# A nanobody against a four-helix bundle copper-binding protein

The starting design is a nanobody that sits against a largely helical, acidic face of its target, a four-helix bundle copper-binding protein. All structures here, and all gains or losses in binding, are computed rather than measured.

Target sequence: MRNEKLLSTLGNCINHCNYCADACLDEDNVKMMKDCIRTDKVCAEVCSTLNQVLVTGYKNVDGLVKYCIEICNACADECGQHEHQHCQDCAKACRECAKACEAYLA

Starting design: QVQLVESGGGMVQPGGSLRLSCAASGFTFSYHIMHWVRRAPGKGPEWVSTIYSSGYLIYYADSVKGRFTISRDNAKNTLYLQMNSLKPEDTALYYCAKIPYGGDRDNIGSWYWGQGTQVTVSS

Co-folded model of the target and the binder:
Amino acid sequence: MRNEKLLSTLGNCINHCNYCADACLDEDNVKMMKDCIRTDKVCAEVCSTLNQVLVTGYKNVDGLVKYCIEICNACADECGQHEHQHCQDCAKACRECAKACEAYLA
Amino acid sequence: QVQLVESGGGMVQPGGSLRLSCAASGFTFSYHIMHWVRRAPGKGPEWVSTIYSSGYLIYYADSVKGRFTISRDNAKNTLYLQMNSLKPEDTALYYCAKIPYGGDRDNIGSWYWGQGTQVTVSS
């Protein structure tokens, strides 16, 4: 499998983002979680799309990888502001994913 | 301890420009959303602009759109506000700000603020 390490990192990020968004809905003050939920869902979609593209032989992917870096960092920013464990775990996963994407472009 | 130190304020004529800086320490600046807030004489705090950690997402209050530009240099732990086409109503004490860990996004008074830098726009 090409790009196995990055694909694994993307998969972990996808799972954390989707779980965090779902867990946020069960928090007492859901309104405070709105931006976290929205960025989680967008980040999961972008990472999923990149994962699917990276298993192909398609070469012109750098624009998608760059955007994935930006949205993963935005998601980590949003989640990292909240004390809930699912938010902190998601922020960490998103930072690691952004770094893996940066390394792919290097 | 979170510290935010603003500088670059001063007196300018209407239509003038100023560039504010904010030196940040005591936290990992490159991981945090940063804000500019201002307080005009006799008024409560007014949100001005927000920038996400990577610089990709940027938001402005309607009153400053097209005139102010927020930016950051994560290598220098510094936040900037370029203010162009300044108006007398821009006269205020300007603060860079950060929401505390676990803090309330809707309670701007509870955020971490610097000491502020005065901007005065008058003839």

Numbering runs sequentially along each chain, with no antibody scheme. In the binder's CDR1 loop, Tyr31 rests on target Arg95, and Ile33 on target Asp77 and Glu78. In CDR2, Tyr52, Ser53, Ser54 and Tyr56 follow the target from Tyr67 to Glu78. In CDR3, Tyr101 and Gly102 meet target Glu83 and Gln81, while Arg105 pairs with target Asp35 and Glu78.

Each step mutates the parent sequence, the best binder design so far, and only improvements are carried forward.

## CDR3 and CDR1

Step 1. Binder Tyr101 lies against target Glu83. Does Tyr101Asn leave binding intact?

Prediction: Yes, essentially untouched. Asparagine only grazes target Gly80, Gln81 and Glu83, so the ring seems dispensable.

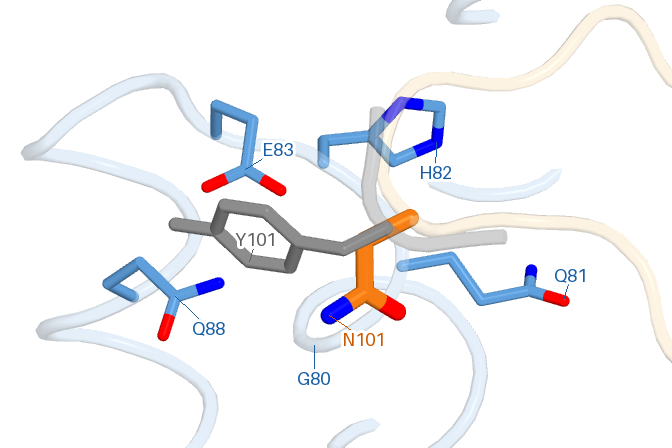
Tyr101Asn, with the old side chain gray, the new one orange, and target residues including Gln81 and Glu83 blue. The close-ups each come from a single predicted structure, whose polar contacts are dashed; some don't hold up in repeat predictions, and the text doesn't count them.

Step 2. Binder Tyr31 touches target Arg95, and binder Ile33 touches target Asp77 and Glu78. Would Tyr31Gln with Ile33Arg make a stronger or a weaker candidate?

Prediction: Much weaker, it seems. No reliable pose emerges. Arginine may be too long despite its complementary charge, but either mutation could be responsible.

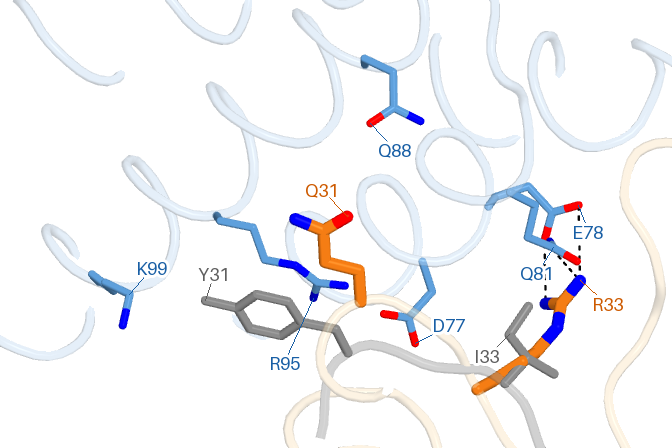
Tyr31Gln and Ile33Arg with target Asp77, Glu78 and Arg95.

Step 3. Does Ile33Tyr alone, over target Asp77 and Glu78, cost us anything?

Prediction: Yes, a great deal of binding is lost. The nanobody cannot be placed with confidence, perhaps because a ring fits awkwardly in isoleucine's space.

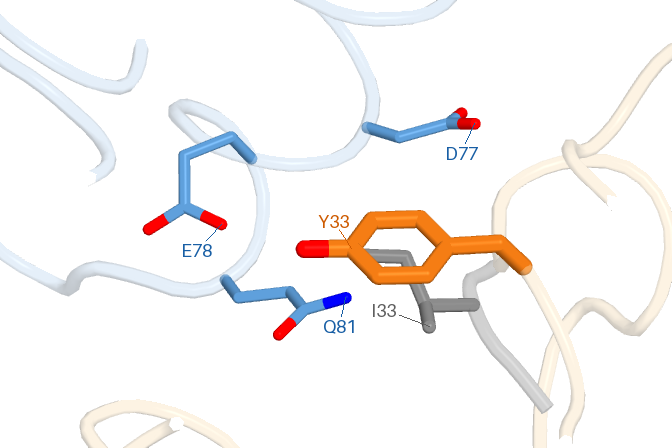
Ile33Tyr with target Asp77, Glu78 and Gln81.

Step 4. Binder Ile99 brushes target Gln81, while binder Tyr101 rests on target Glu83. Do Ile99Leu and Tyr101His leave binding intact?

Prediction: Yes, it is about the same. Leucine settles against target Gln81 and histidine against target His82 and Glu83, but the added contact brings no evident gain.

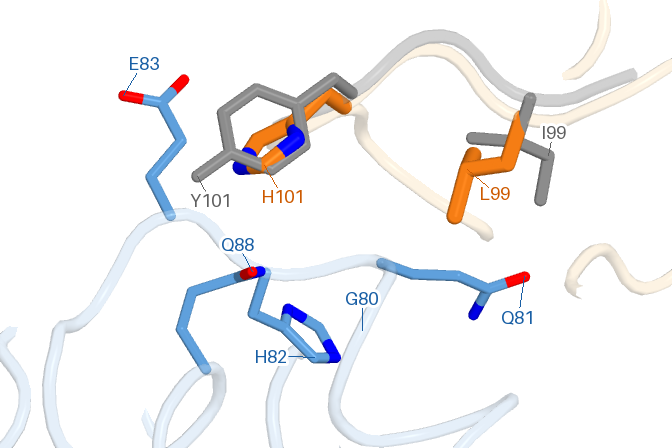
Ile99Leu and Tyr101His with target Gln81, His82 and Glu83.

Step 5. Binder Tyr31 leans on target Arg95, and binder Arg105 forms salt bridges with target Asp35 and Glu78. Would Tyr31Glu with Arg105Lys bind more strongly or more weakly?

Prediction: More strongly, it seems, and both mutations join the parent sequence. Glutamate lies against Arg95 and hydrogen-bonds to it through the backbone, while lysine keeps both salt bridges and presses against Asp35. An acid near arginine plausibly helps, though neither mutation is tested alone.

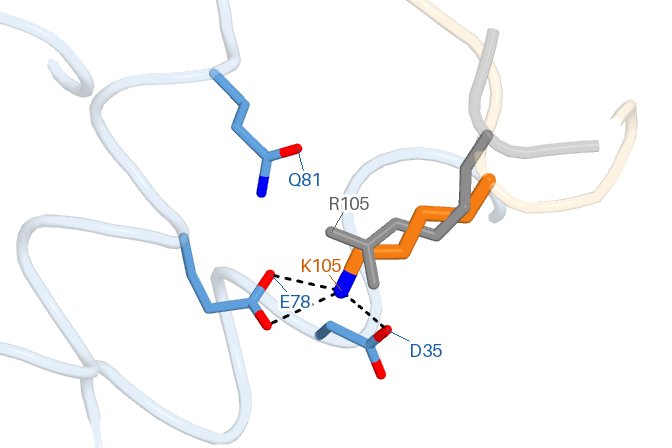
Arg105Lys with target Asp35, Glu78 and Gln81.

## The acidic patch and the neighboring target loop

Step 6. Binder Tyr52 covers target Ala74, Asp77 and Glu78, hydrogen-bonding to Glu78. Does Tyr52Leu cost us anything?

Prediction: Yes, binding falls sharply. No dependable pose remains, probably because leucine offers neither the flat ring nor the hydroxyl.

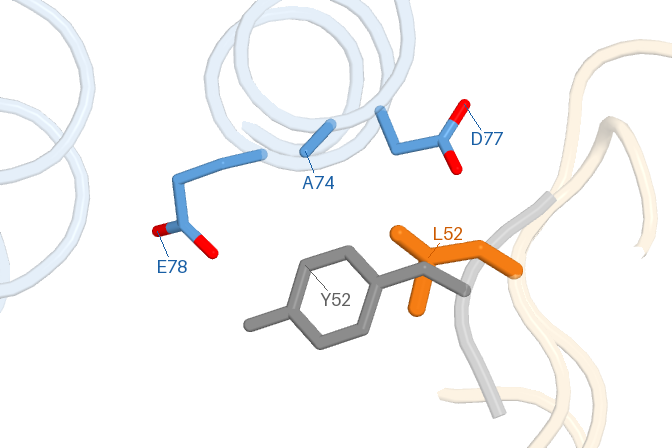
Tyr52Leu with target Ala74, Asp77 and Glu78.

Step 7. Binder Lys105 bridges target Asp35 and Glu78. Does Lys105Asn leave binding intact?

Prediction: Yes, essentially unchanged. Asparagine trades the salt bridges for a hydrogen bond to Asp35, suggesting that a neutral polar partner is enough here.

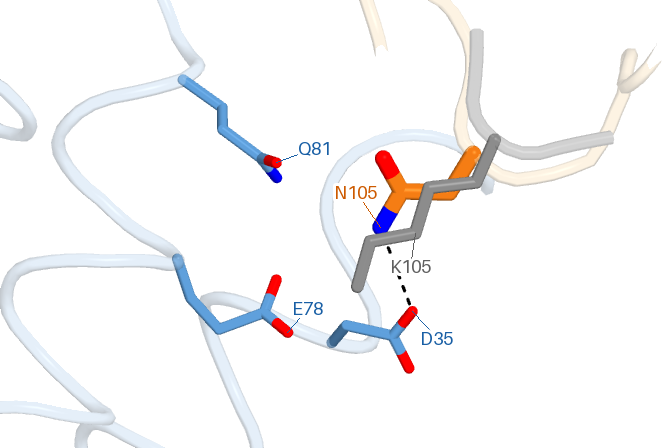
Lys105Asn with target Asp35 and Glu78.

Step 8. Binder Gly102 hydrogen-bonds to target Gln81, backbone to backbone. Would Gly102Glu be a stronger or a weaker candidate?

Prediction: Neither; it seems equivalent. The backbone bond survives. Glutamate adds hydrogen bonds to target His82 and the backbone of target Glu83, where binder Tyr101 now bonds too. Repulsion from the nearby Glu83 side chain may cancel these gains.

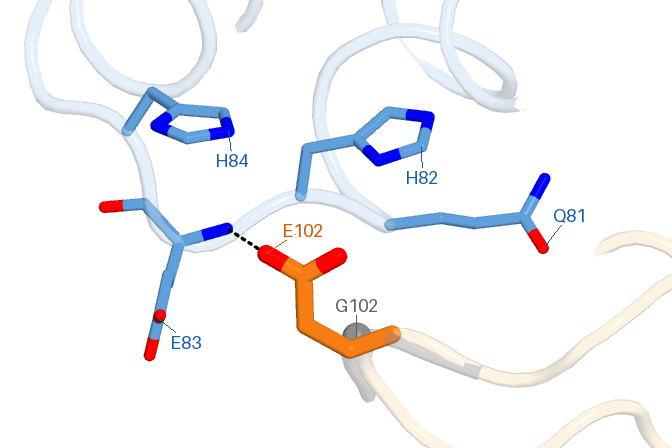
Gly102Glu with target Gln81, His82 and Glu83.

Step 9. Binder Ile33 now rests on target Asp77, and binder Lys105 pairs with target Asp35 and Glu78. Do Ile33His and Lys105Arg cost any binding?

Prediction: Yes, heavily. The variant finds no convincing pose. Arginine is accommodated at 105 in the starting design, so histidine is the likelier cause, though it is not isolated.

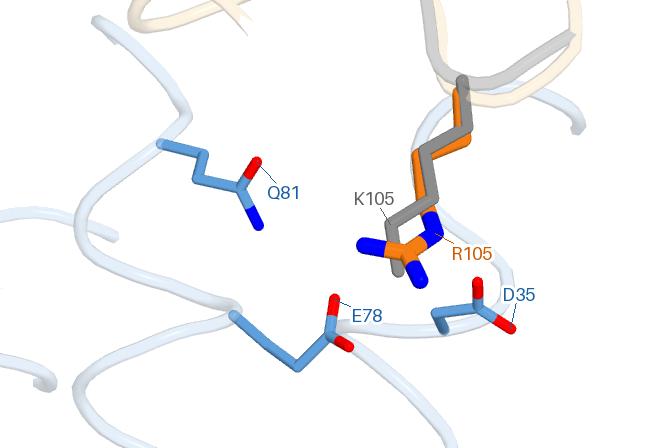
Lys105Arg, with the variant laid onto the parent's pose, beside target Asp35 and Glu78.

Step 10. Binder Tyr101 now lies along target Gln81, His82 and Glu83, while binder Lys105 holds its salt bridges. Do Tyr101His and Lys105Val leave binding intact?

Prediction: No, they impair it. Histidine touches Glu83 and hydrogen-bonds to the backbone of target Gly80, while valine merely skims target Met32. Losing a polar partner for target Asp35 may explain the drop, though both mutations could contribute.

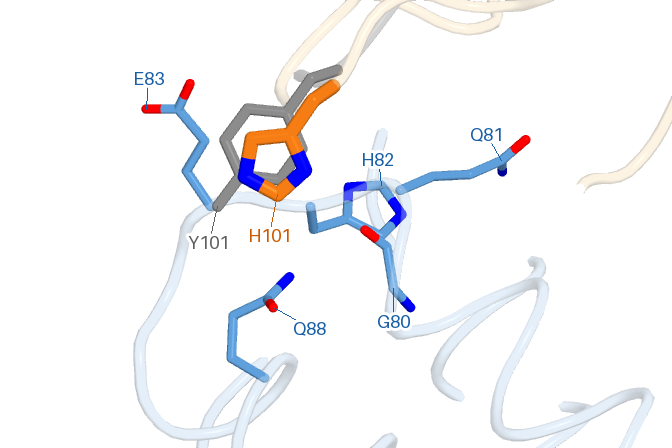
Tyr101His with target Gly80, Gln81 and Glu83.

Step 11. Binder Ile33 contacts target Asp77, and binder Tyr101 spans target Gln81 to Glu83. Would Ile33Tyr with Tyr101Asn be stronger or weaker?

Prediction: Weaker, it seems. This time the new tyrosine finds a place against target Asp77, Glu78 and Gln81, hydrogen-bonding to Gln81, while asparagine makes only glancing contacts. The contacts do not explain why the loss is milder than in step 3.

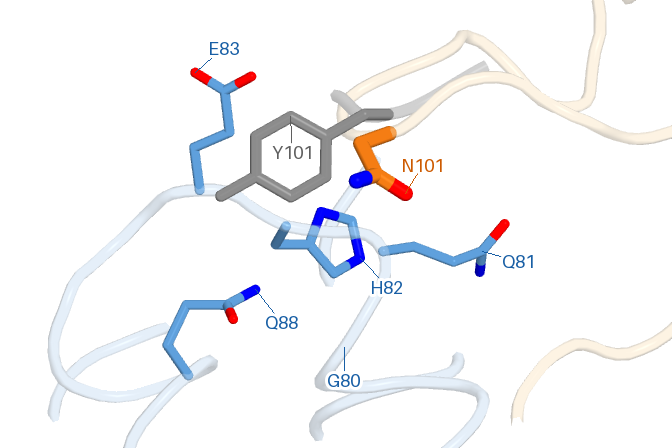
Tyr101Asn with target Gly80, Gln81 and Glu83.

Step 12. Does Tyr101Leu, replacing the ring along target Gln81, His82 and Glu83, cost us anything?

Prediction: No, it gains binding, and leucine enters the parent sequence. It touches the same residues, so the contacts alone give no reason. A smaller nonpolar side chain may simply fit this surface better.

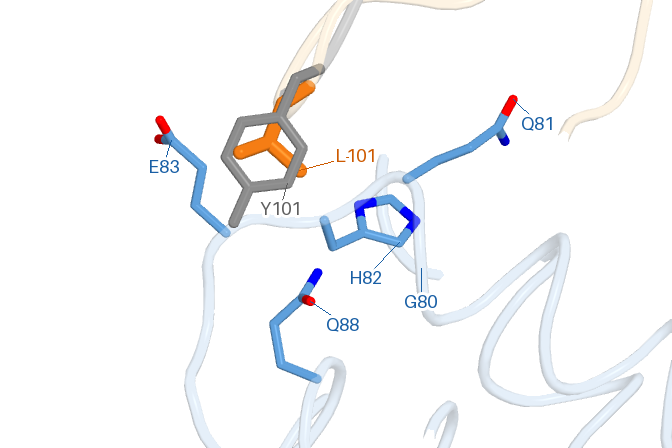
Tyr101Leu with target Gln81, His82 and Glu83.

## The target's helical face around Asp77 and Arg95

Step 13. Binder Tyr52 sits over target Ala74, Asp77 and Glu78. Does Tyr52Arg leave binding intact?

Prediction: No, it impairs binding severely. No trustworthy pose appears, suggesting that a complementary charge cannot replace tyrosine's shape and hydrogen-bond geometry.

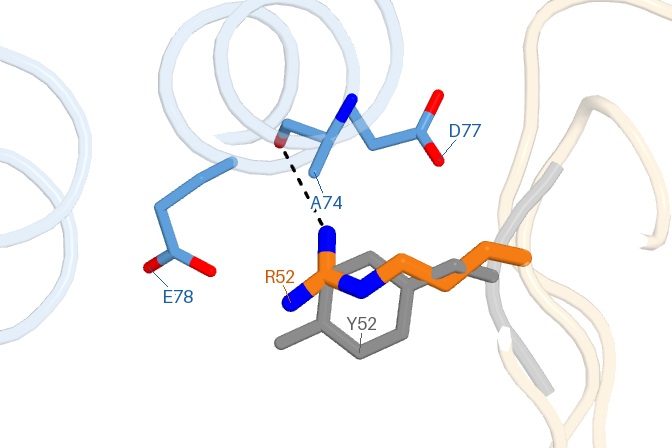
Tyr52Arg with target Ala74, Asp77 and Glu78.

Step 14. Binder Tyr52 also hydrogen-bonds to target Glu78. Would Tyr52Phe, the same ring without its hydroxyl, be stronger or weaker?

Prediction: Far weaker, it seems. Phenylalanine stays on target Ala74 and Asp77 but loses Glu78, and binder Ser53 loses a hydrogen bond to target Arg95. The hydroxyl probably helps seat this part of CDR2.

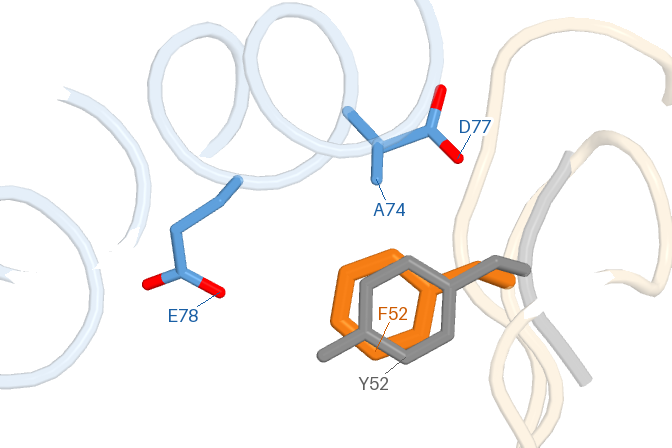
Tyr52Phe with target Ala74, Asp77 and Glu78.

Step 15. Binder His32 has no steady target contact, and its neighbor Ile33 touches target Asp77. Do His32Tyr and Ile33Lys cost us anything?

Prediction: Yes, binding drops. Tyrosine scarcely reaches target Gln81. The new lysine stays on Asp77 and forms a salt bridge with target Glu78, but binder Lys105 loses its own bridge there, and binder Glu31 no longer nestles against target Arg95. The lysines may compete for one acid.

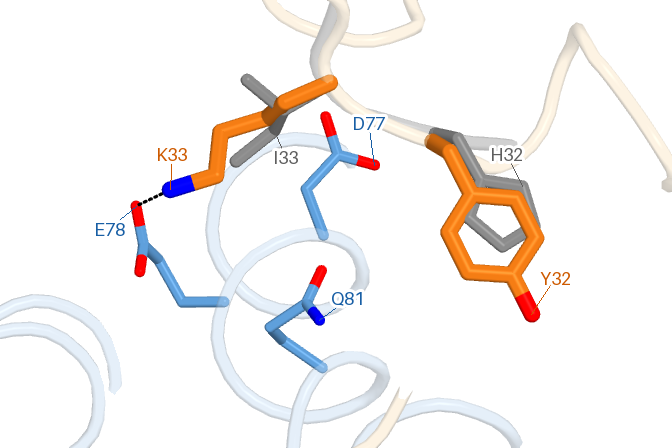
His32Tyr and Ile33Lys with target Asp77, Glu78 and Gln81.

Step 16. Binder Glu31 lies against target Arg95, and binder Gly103 lightly touches target Met32 and Gln81. Do Glu31Asp and Gly103Glu leave binding intact?

Prediction: Yes, essentially untouched. Aspartate keeps the backbone hydrogen bond to Arg95 and swaps packing for a salt bridge, perhaps an even trade. The new glutamate only brushes Met32.

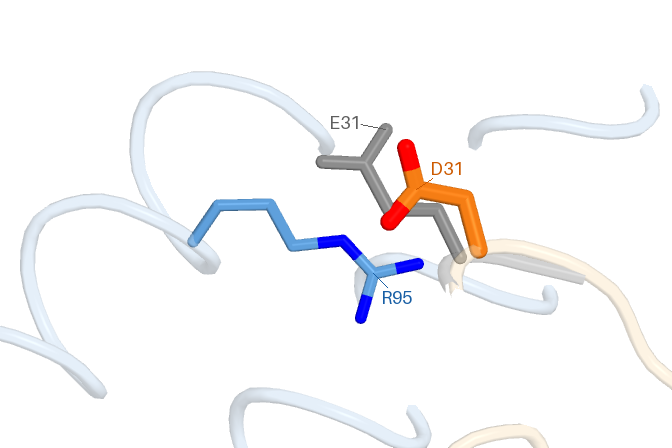
Glu31Asp with target Arg95.

Step 17. Binder Ser53 hydrogen-bonds to target Asp77 and Arg95. Would Ser53Glu be a stronger or a weaker candidate?

Prediction: Much weaker, it seems. The complex has no well-defined arrangement, likely because a longer, negative side chain crowds and repels Asp77.

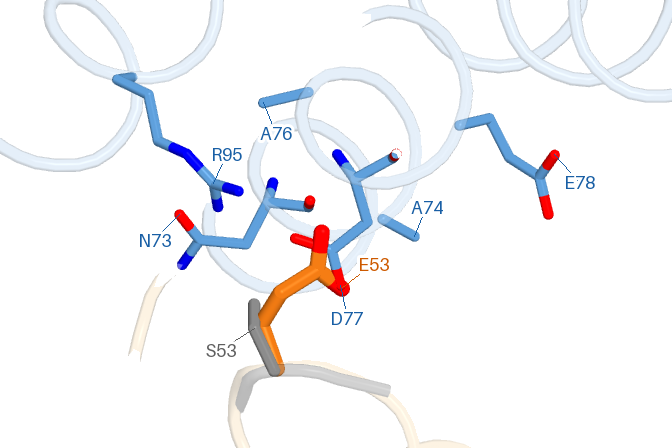
Ser53Glu, with the variant laid onto the parent's pose, beside target Asp77 and Arg95.

## The whole interface

The best design carries Tyr31Glu, Tyr101Leu and Arg105Lys. It is predicted to bind far better than the start, with moderate confidence in its modelled interface.

Final design: QVQLVESGGGMVQPGGSLRLSCAASGFTFSEHIMHWVRRAPGKGPEWVSTIYSSGYLIYYADSVKGRFTISRDNAKNTLYLQMNSLKPEDTALYYCAKIPLGGDKDNIGSWYWGQGTQVTVSS

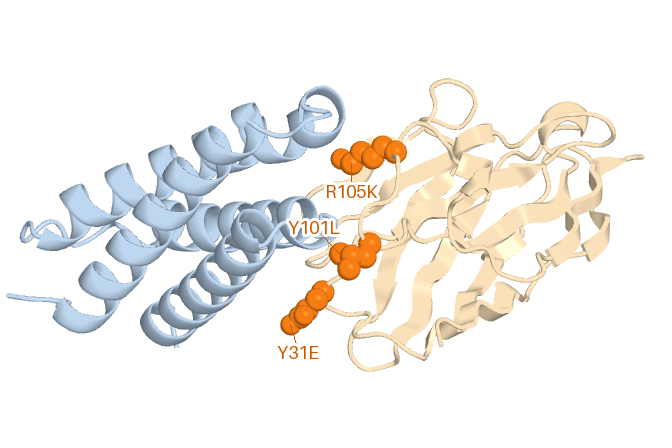
The final complex, with the target pale blue, the binder pale orange and the mutated side chains as orange spheres.

The predictions favor a core of binder Ile33, Tyr52 and Ser53 around target Asp77 and Glu78: a compact nonpolar side chain at 33, a ring with its hydroxyl at 52, and a small hydrogen-bonding residue at 53. Binder Ser54 and Tyr56 extend the contact to target Glu70, but their alternatives are untested.

Elsewhere on the binder, the predictions favor leucine at 101 and allow either acid at 31, facing target Arg95. At 105, lysine or asparagine serves as a polar partner for target Asp35. Variants with glutamate at 102 or 103 show no computed gain.

They argue against aromatic or basic residues at 33, replacing the tyrosine at 52, an acid at 53 and, less certainly, valine at 105. Although this face of the target is acidic, fit and well-placed hydrogen bonds appear to matter more than added positive charge.